User: I have a minibinder design against an exo-alpha-sialidase from a Poribacteria bacterium.

The target sequence, possibly a single domain: MASRKCGYSENSASTNSMARSPDDGQTWQNLPLSQCGRTNDWAVLQGQLYVAGQKGVGRWSETLQTWEYPMDGLPIDNAEDSNDRPYVYSFAVRGGYLFAGLAAHGVYVFEAQSETWAAMGLQGLSIDALLSYGDGLYVGTRDHGIYRAELPVIPPVSVQPQGKTVTTWARVKQTTHKRD

The starting design: MKTREEVREEFRELRRYVREERRRPIDYEEELEIWLEIQEAGREAVDAGMSPREIIEIRKELRRALEERARR

This is the structural model for those sequences.
Amino acid sequence: MASRKCGYSENSASTNSMARSPDDGQTWQNLPLSQCGRTNDWAVLQGQLYVAGQKGVGRWSETLQTWEYPMDGLPIDNAEDSNDRPYVYSFAVRGGYLFAGLAAHGVYVFEAQSETWAAMGLQGLSIDALLSYGDGLYVGTRDHGIYRAELPVIPPVSVQPQGKTVTTWARVKQTTHKRD
Amino acid sequence: MKTREEVREEFRELRRYVREERRRPIDYEEELEIWLEIQEAGREAVDAGMSPREIIEIRKELRRALEERARR
């Protein structure tokens, strides 16, 4: 009998819980509730489950059997105040990177090696949707249309002193009332 | 594995469900469940080769409609 990989799914019995299956969906086990509040999205990066919520980002540690909260670099004014954590609407995964769309703060990218988030632009905008498509990252903003990050400008965040993320955003099409 | 047309039909079903008039708002659990279905349909749409513009516009429409139905 061939073994199958484990999976994750939203548990419909709870508004912020996740479940995992080690047997290709034949049995399911609820994970404990995270501290991220309402879950808005989820993604898998390098075999690890990430959840996007009202109060930031959670990651399930299979090794420790607990939630971690890898939020270094997100726009948090007071880390001890859970109400200062960012509202995260959406995820996208591309090329070993996790991207997050935030309310009012634009797009952030997570580098797993450094475990830090870096801003990728569109700051001040609320991001309704992220989409990894073809060789680009497409971003649906609430009020400012759709943007695309071109291929050569999605570099990883670097711990080197000059490692700045440079992203060129181009508007794809006007999708709102005419404005400039 | 889904075709473009199968994914478009899934979006149409979600649209009908979200836009159905009800006397009471959609509760928090239902809102979350529907939103996650919308996000997953978007990922299926990518795999089916739908254009990024179509996918994003549908997801934005559905998010707005869901928030209007779920007003707290």

How does it sit on the target?

Model: The binder is helical, and the prediction finds no reliable placement for it on the target. All structures and effects on binding here come from a model's assessment of the interface, not from measurement.

User: What does Gly49Ala do in the binder?

Model: Predicted binding is weaker, so the start remains the running best. The position lies in the loop between helices 2 and 3. Neither version docks convincingly, so contacts offer no explanation, though the loop may need a backbone shape that glycine adopts easily.

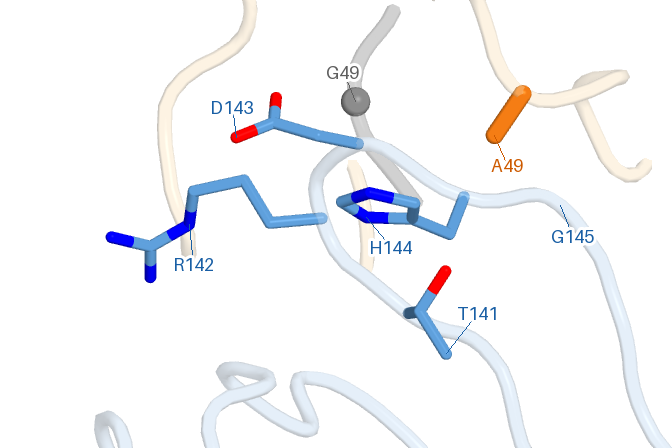
Gly49Ala near target residues Thr141 to Gly145, with the old side chain gray, the new one orange and the target's residues blue. Throughout, dashed lines are the polar contacts of just the one model drawn; only those that persist from model to model count as bonds in the text.

User: What about Glu29Gln together with Pro52Lys?

Model: The calculation disfavors the pair, and it is dropped. Helix 2 loses a negative charge, while helix 3 trades a rigid proline for a flexible, positive side chain. The binder still has no settled position, and neither substitution can be blamed alone.

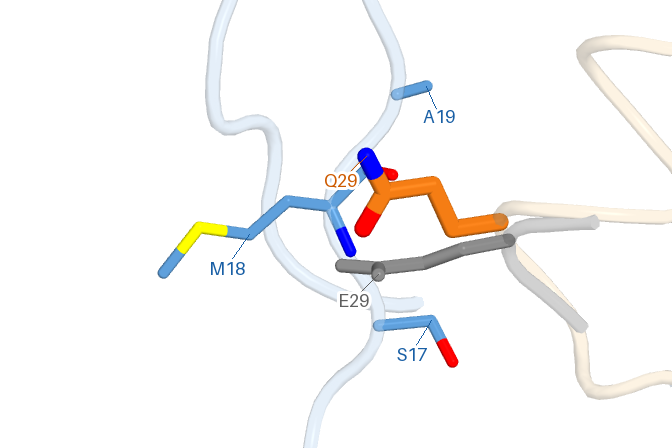
Glu29Gln, overlaid near target Ser17, Met18 and Ala19.

User: And Gly49Val?

Model: This mutant has weaker predicted binding than the start. There is no dependable interface to inspect, but valine branches close to the backbone and could restrict the loop.

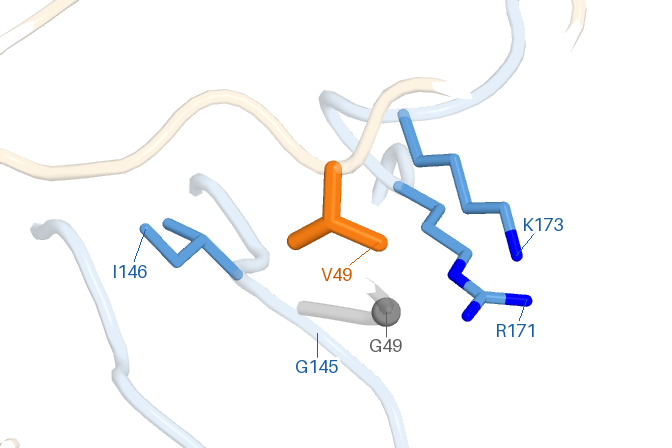
Gly49Val, overlaid near target Gly145, Ile146, Arg171 and Lys173.

User: How does Gly49Pro with Arg72Phe fare?

Model: It is disfavored relative to the start. Proline constrains the loop, and phenylalanine replaces a charged side chain at the binder's end with a hydrophobic ring. Either could be responsible, and the docking remains uncertain.

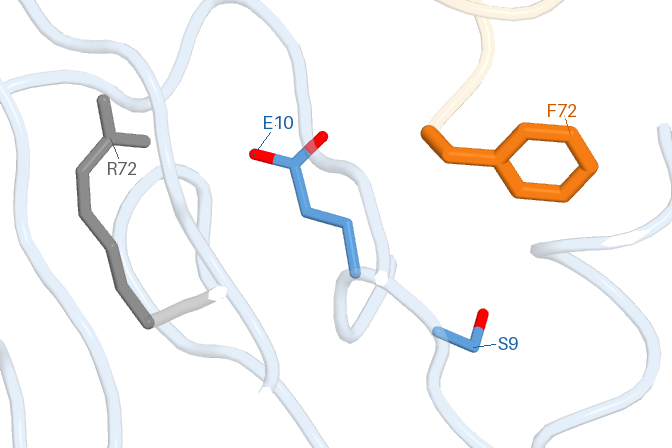
Arg72Phe, overlaid near target Ser9 and Glu10.

User: What happens with Tyr28Leu?

Model: Predicted binding is about the same, so tyrosine stays. Helix 2 loses an aromatic ring and its hydroxyl, but with neither version reliably placed, this says little about their value at an interface.

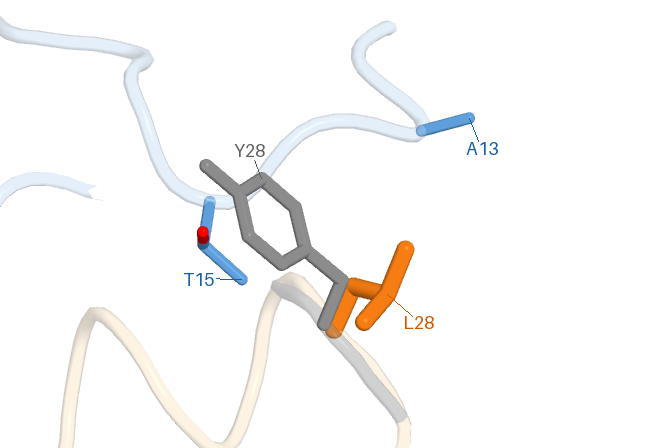
Tyr28Leu, overlaid near target Ala13 and Thr15.

User: And Gly49Phe?

Model: The calculation disfavors it, and the start is still the running best. No clear binding mode emerges. Small, branched and aromatic replacements all do worse here, which suggests that the loop prefers having no side chain at this position.

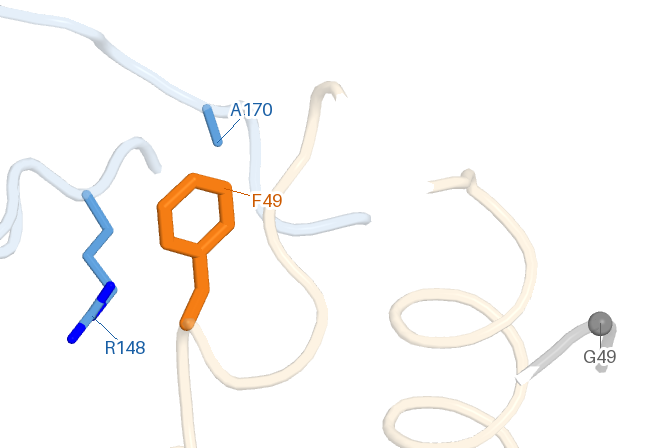
Gly49Phe, overlaid near target Arg148 and Ala170.

User: What about Arg43Val with Arg59Lys?

Model: Predicted binding is far stronger, and this mutant becomes the running best. The binder now takes a definite position on the target. Its Val43, in helix 2, makes no lasting contact, while its Lys59, in helix 3, just grazes the target's strand residues Ala129 and Leu130. Lysine may fit beside that strand better than arginine with its broad tip, but the substitutions arrive together, and such light contact hardly explains so large a gain.

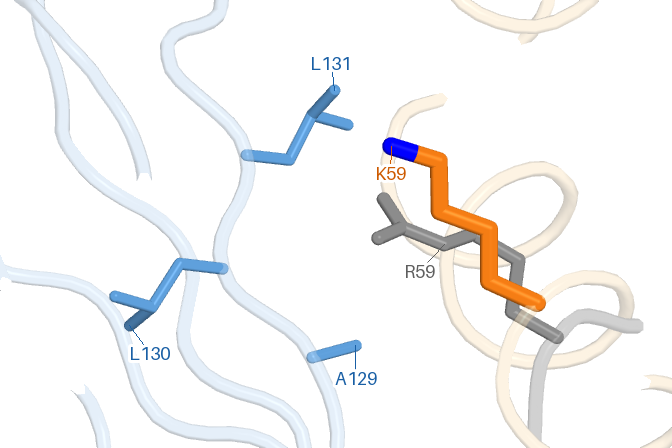
Arg59Lys beside target Ala129, Leu130 and Leu131.

User: On that background, what does Glu31Arg do?

Model: It is strongly favored by the calculation and is carried forward. In helix 2, the binder's Glu31 forms a salt bridge with target Arg38, whereas Arg31 hydrogen-bonds to target Asn40. Elsewhere, binder Glu29 gains packing against target Ser14 and a hydrogen bond to the backbone of target Thr15, and binder Arg53 meets target Val172. Giving up a salt bridge can evidently pay, perhaps because a long hydrogen-bond donor reaching Asn40 lets the helices settle better.

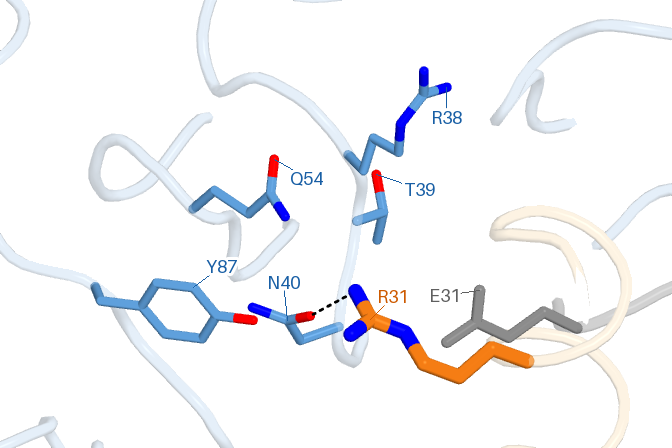
Glu31Arg with target Arg38, Thr39, Asn40, Gln54 and Tyr87.

User: How about Glu61Arg?

Model: Predicted binding becomes much weaker, so glutamate stays. Neither side chain at this helix 3 position keeps contact with the target. Binder Glu67 gains a salt bridge to target Arg142, but binder Glu29 loses its packing on target Ser14 and its bond to Thr15, and binder Lys60 stops packing against target Thr141. The effect seems indirect, possibly from reversing a charge in an already arginine-rich helix.

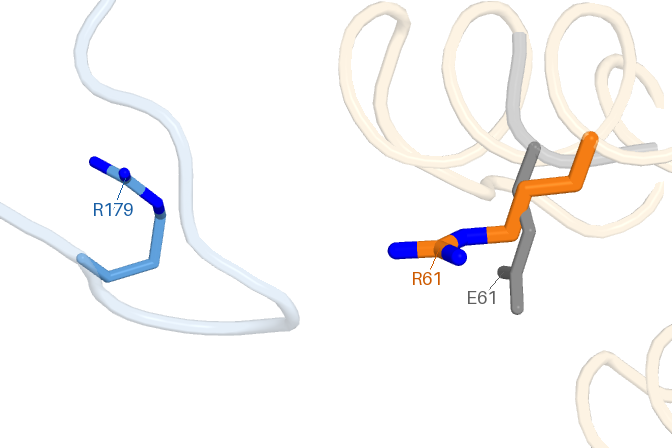
Glu61Arg with target Arg179.

User: What does Arg15Phe do?

Model: The calculation strongly disfavors it, and it is not kept. This helix 1 position has no stable target contact in either form, yet the binder shifts. Its Trp35, Arg53 and Lys60 gain packing against target Trp42, Ile146 and Asp128, respectively. Meanwhile its Tyr28 leaves target Arg38, and its Glu29 loses the Ser14 packing and Thr15 bond on the target. Arginine may help hold the binder's own helices in place, though that is an inference.

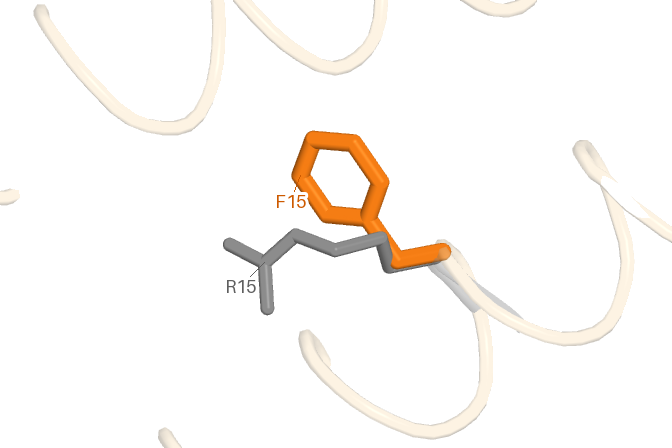
Arg15Phe in overlay, with no target residue near enough to draw.

User: And Glu29Phe?

Model: Predicted binding is essentially unchanged, and the running best stands. Binder Glu29 lies against target Ser14 and Thr15 and bonds to the latter's backbone. Phenylalanine cannot make that bond and rests against target Asn16 instead. Binder Arg64 also loses a salt bridge to target Asp143. Either the new packing compensates, or those polar contacts contribute little.

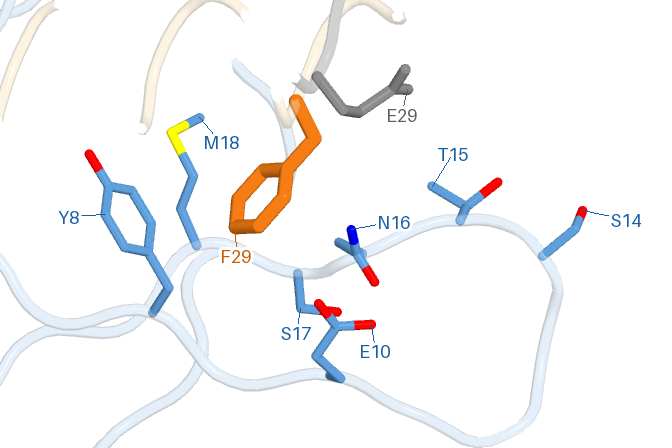
Glu29Phe among target residues including Ser14, Thr15 and Asn16.

User: What about Lys60Ala?

Model: The calculation has no real preference, so lysine is retained. From helix 3, Lys60 packs against target Gly140 and Thr141 and hydrogen-bonds to the Thr141 backbone, while alanine keeps only the Gly140 contact. The binder shifts, its Arg64 switching salt-bridge partners from target Asp143 to Asp128 and its Glu67 gaining a hydrogen bond to target Tyr87. That rearrangement may offset the loss.

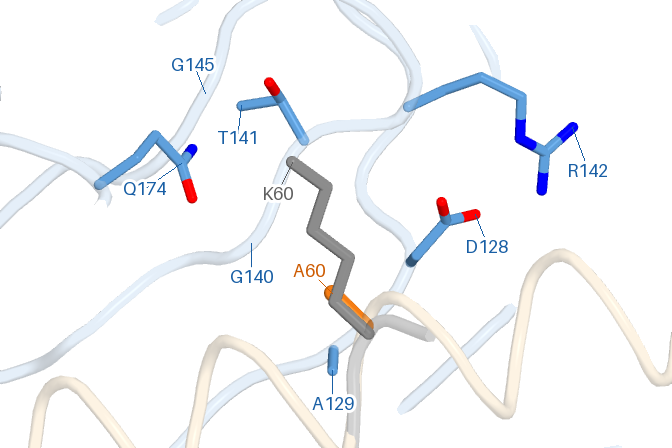
Lys60Ala with target residues including Asp128, Gly140, Thr141 and Arg142.

User: How does Leu32Ile fare?

Model: Predicted binding is far weaker, and leucine stays. Binder Leu32, in helix 2, rests on target Thr39, but with isoleucine the whole binder loses its reliable placement. The two residues are equal in size, so shape is the likely cause: isoleucine branches nearer the backbone, which may spoil the fit and is less favorable in a helix.

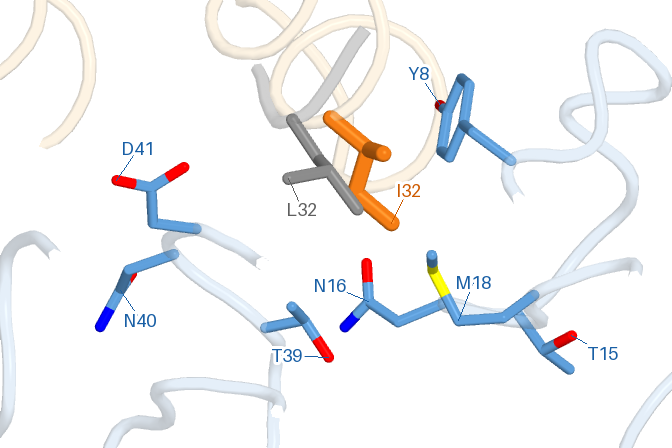
Leu32Ile, overlaid near target residues including Thr39, Asn40 and Asp41.

User: And Ile56Phe?

Model: This substitution is heavily disfavored by the calculation and is discarded. In helix 3, binder Ile56 nestles among target Ala129, Leu130, Leu131, Tyr138 and Ile146. With phenylalanine, no convincing docking remains. This hydrophobic patch probably fits isoleucine too closely to accept a larger, flat ring.

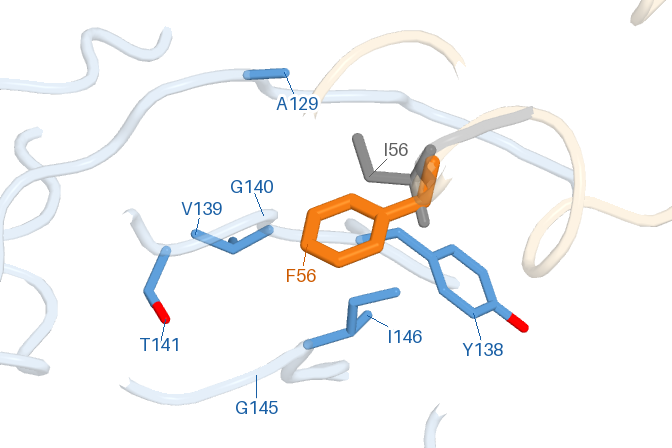
Ile56Phe, overlaid near target residues including Ala129, Tyr138 and Ile146.

User: What does Val43Arg do?

Model: Predicted binding is stronger, making this the running best. It restores the starting residue, and neither valine nor arginine holds a target contact here. Binder Leu32 gains packing against target Asp41, and binder Gln39 gains a hydrogen bond to the backbone of target Phe91. Binder Glu29 gives up its packing on target Ser14 and its bond to Thr15, and binder Arg64 loses a bond to the backbone of target Arg142. Arginine may simply suit helix 2 better. Since valine proves dispensable, Arg59Lys is the likelier source of the earlier joint gain, although it never appears alone on the starting design.

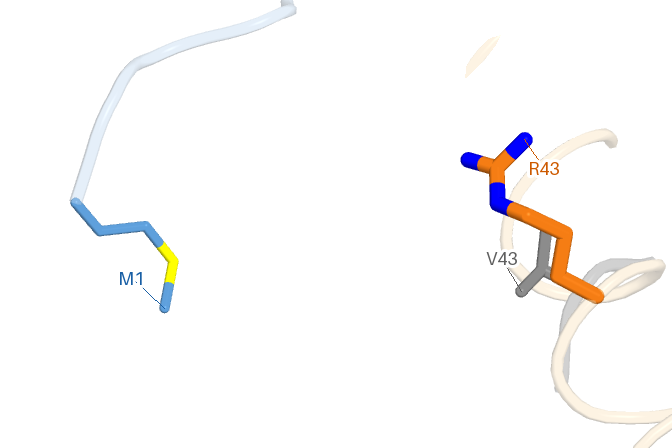
Val43Arg with target Met1.

User: Which design is best overall?

Model: The running best, carrying Glu31Arg and Arg59Lys, has far stronger predicted binding than the start and a confidently modelled interface.

Its sequence: MKTREEVREEFRELRRYVREERRRPIDYEERLEIWLEIQEAGREAVDAGMSPREIIEIKKELRRALEERARR

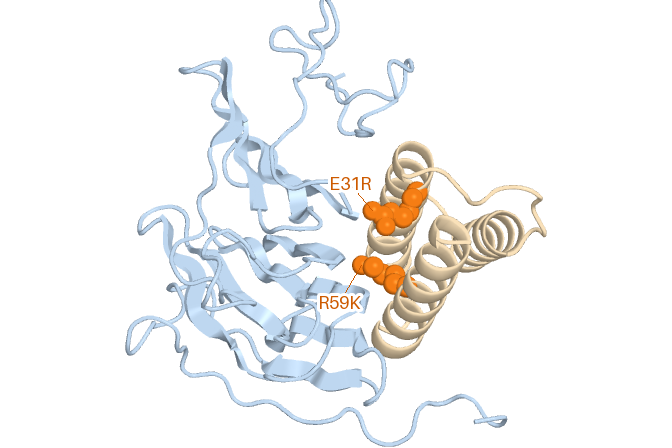
The final complex, with the target pale blue, the binder pale orange and the side chains from Glu31Arg and Arg59Lys as orange spheres.

User: What does this target want from a binder?

Model: The predictions favor an interface carried by helices 2 and 3. On helix 3, they favor compact hydrophobic side chains: Ile56 sits among target Ala129, Leu130, Tyr138 and Ile146, with binder Pro52 and Ile55 against target Tyr133. Beside them, long donors reach the target's backbone, Lys59 bonding to target Leu130 and Arg63 to target Asn40 and Tyr89.

On helix 2, they favor arginine at 31, bonding to target Asn40, and leucine at 32, against target Thr39 and Asp41. Binder Trp35 and Gln39 also hydrogen-bond to target Asp41, although their roles, like those of binder Pro52, Ile55 and Arg63, rest on modelled contacts alone. Binder positions 29 and 60 look more forgiving, tolerating phenylalanine and alanine, respectively.

The predictions argue against an aromatic ring at binder position 56, branching near the backbone at 32 and, at least in the starting design, replacing Gly49. They also disfavor Arg15Phe and Glu61Arg, so a residue without a target contact is not necessarily free to change.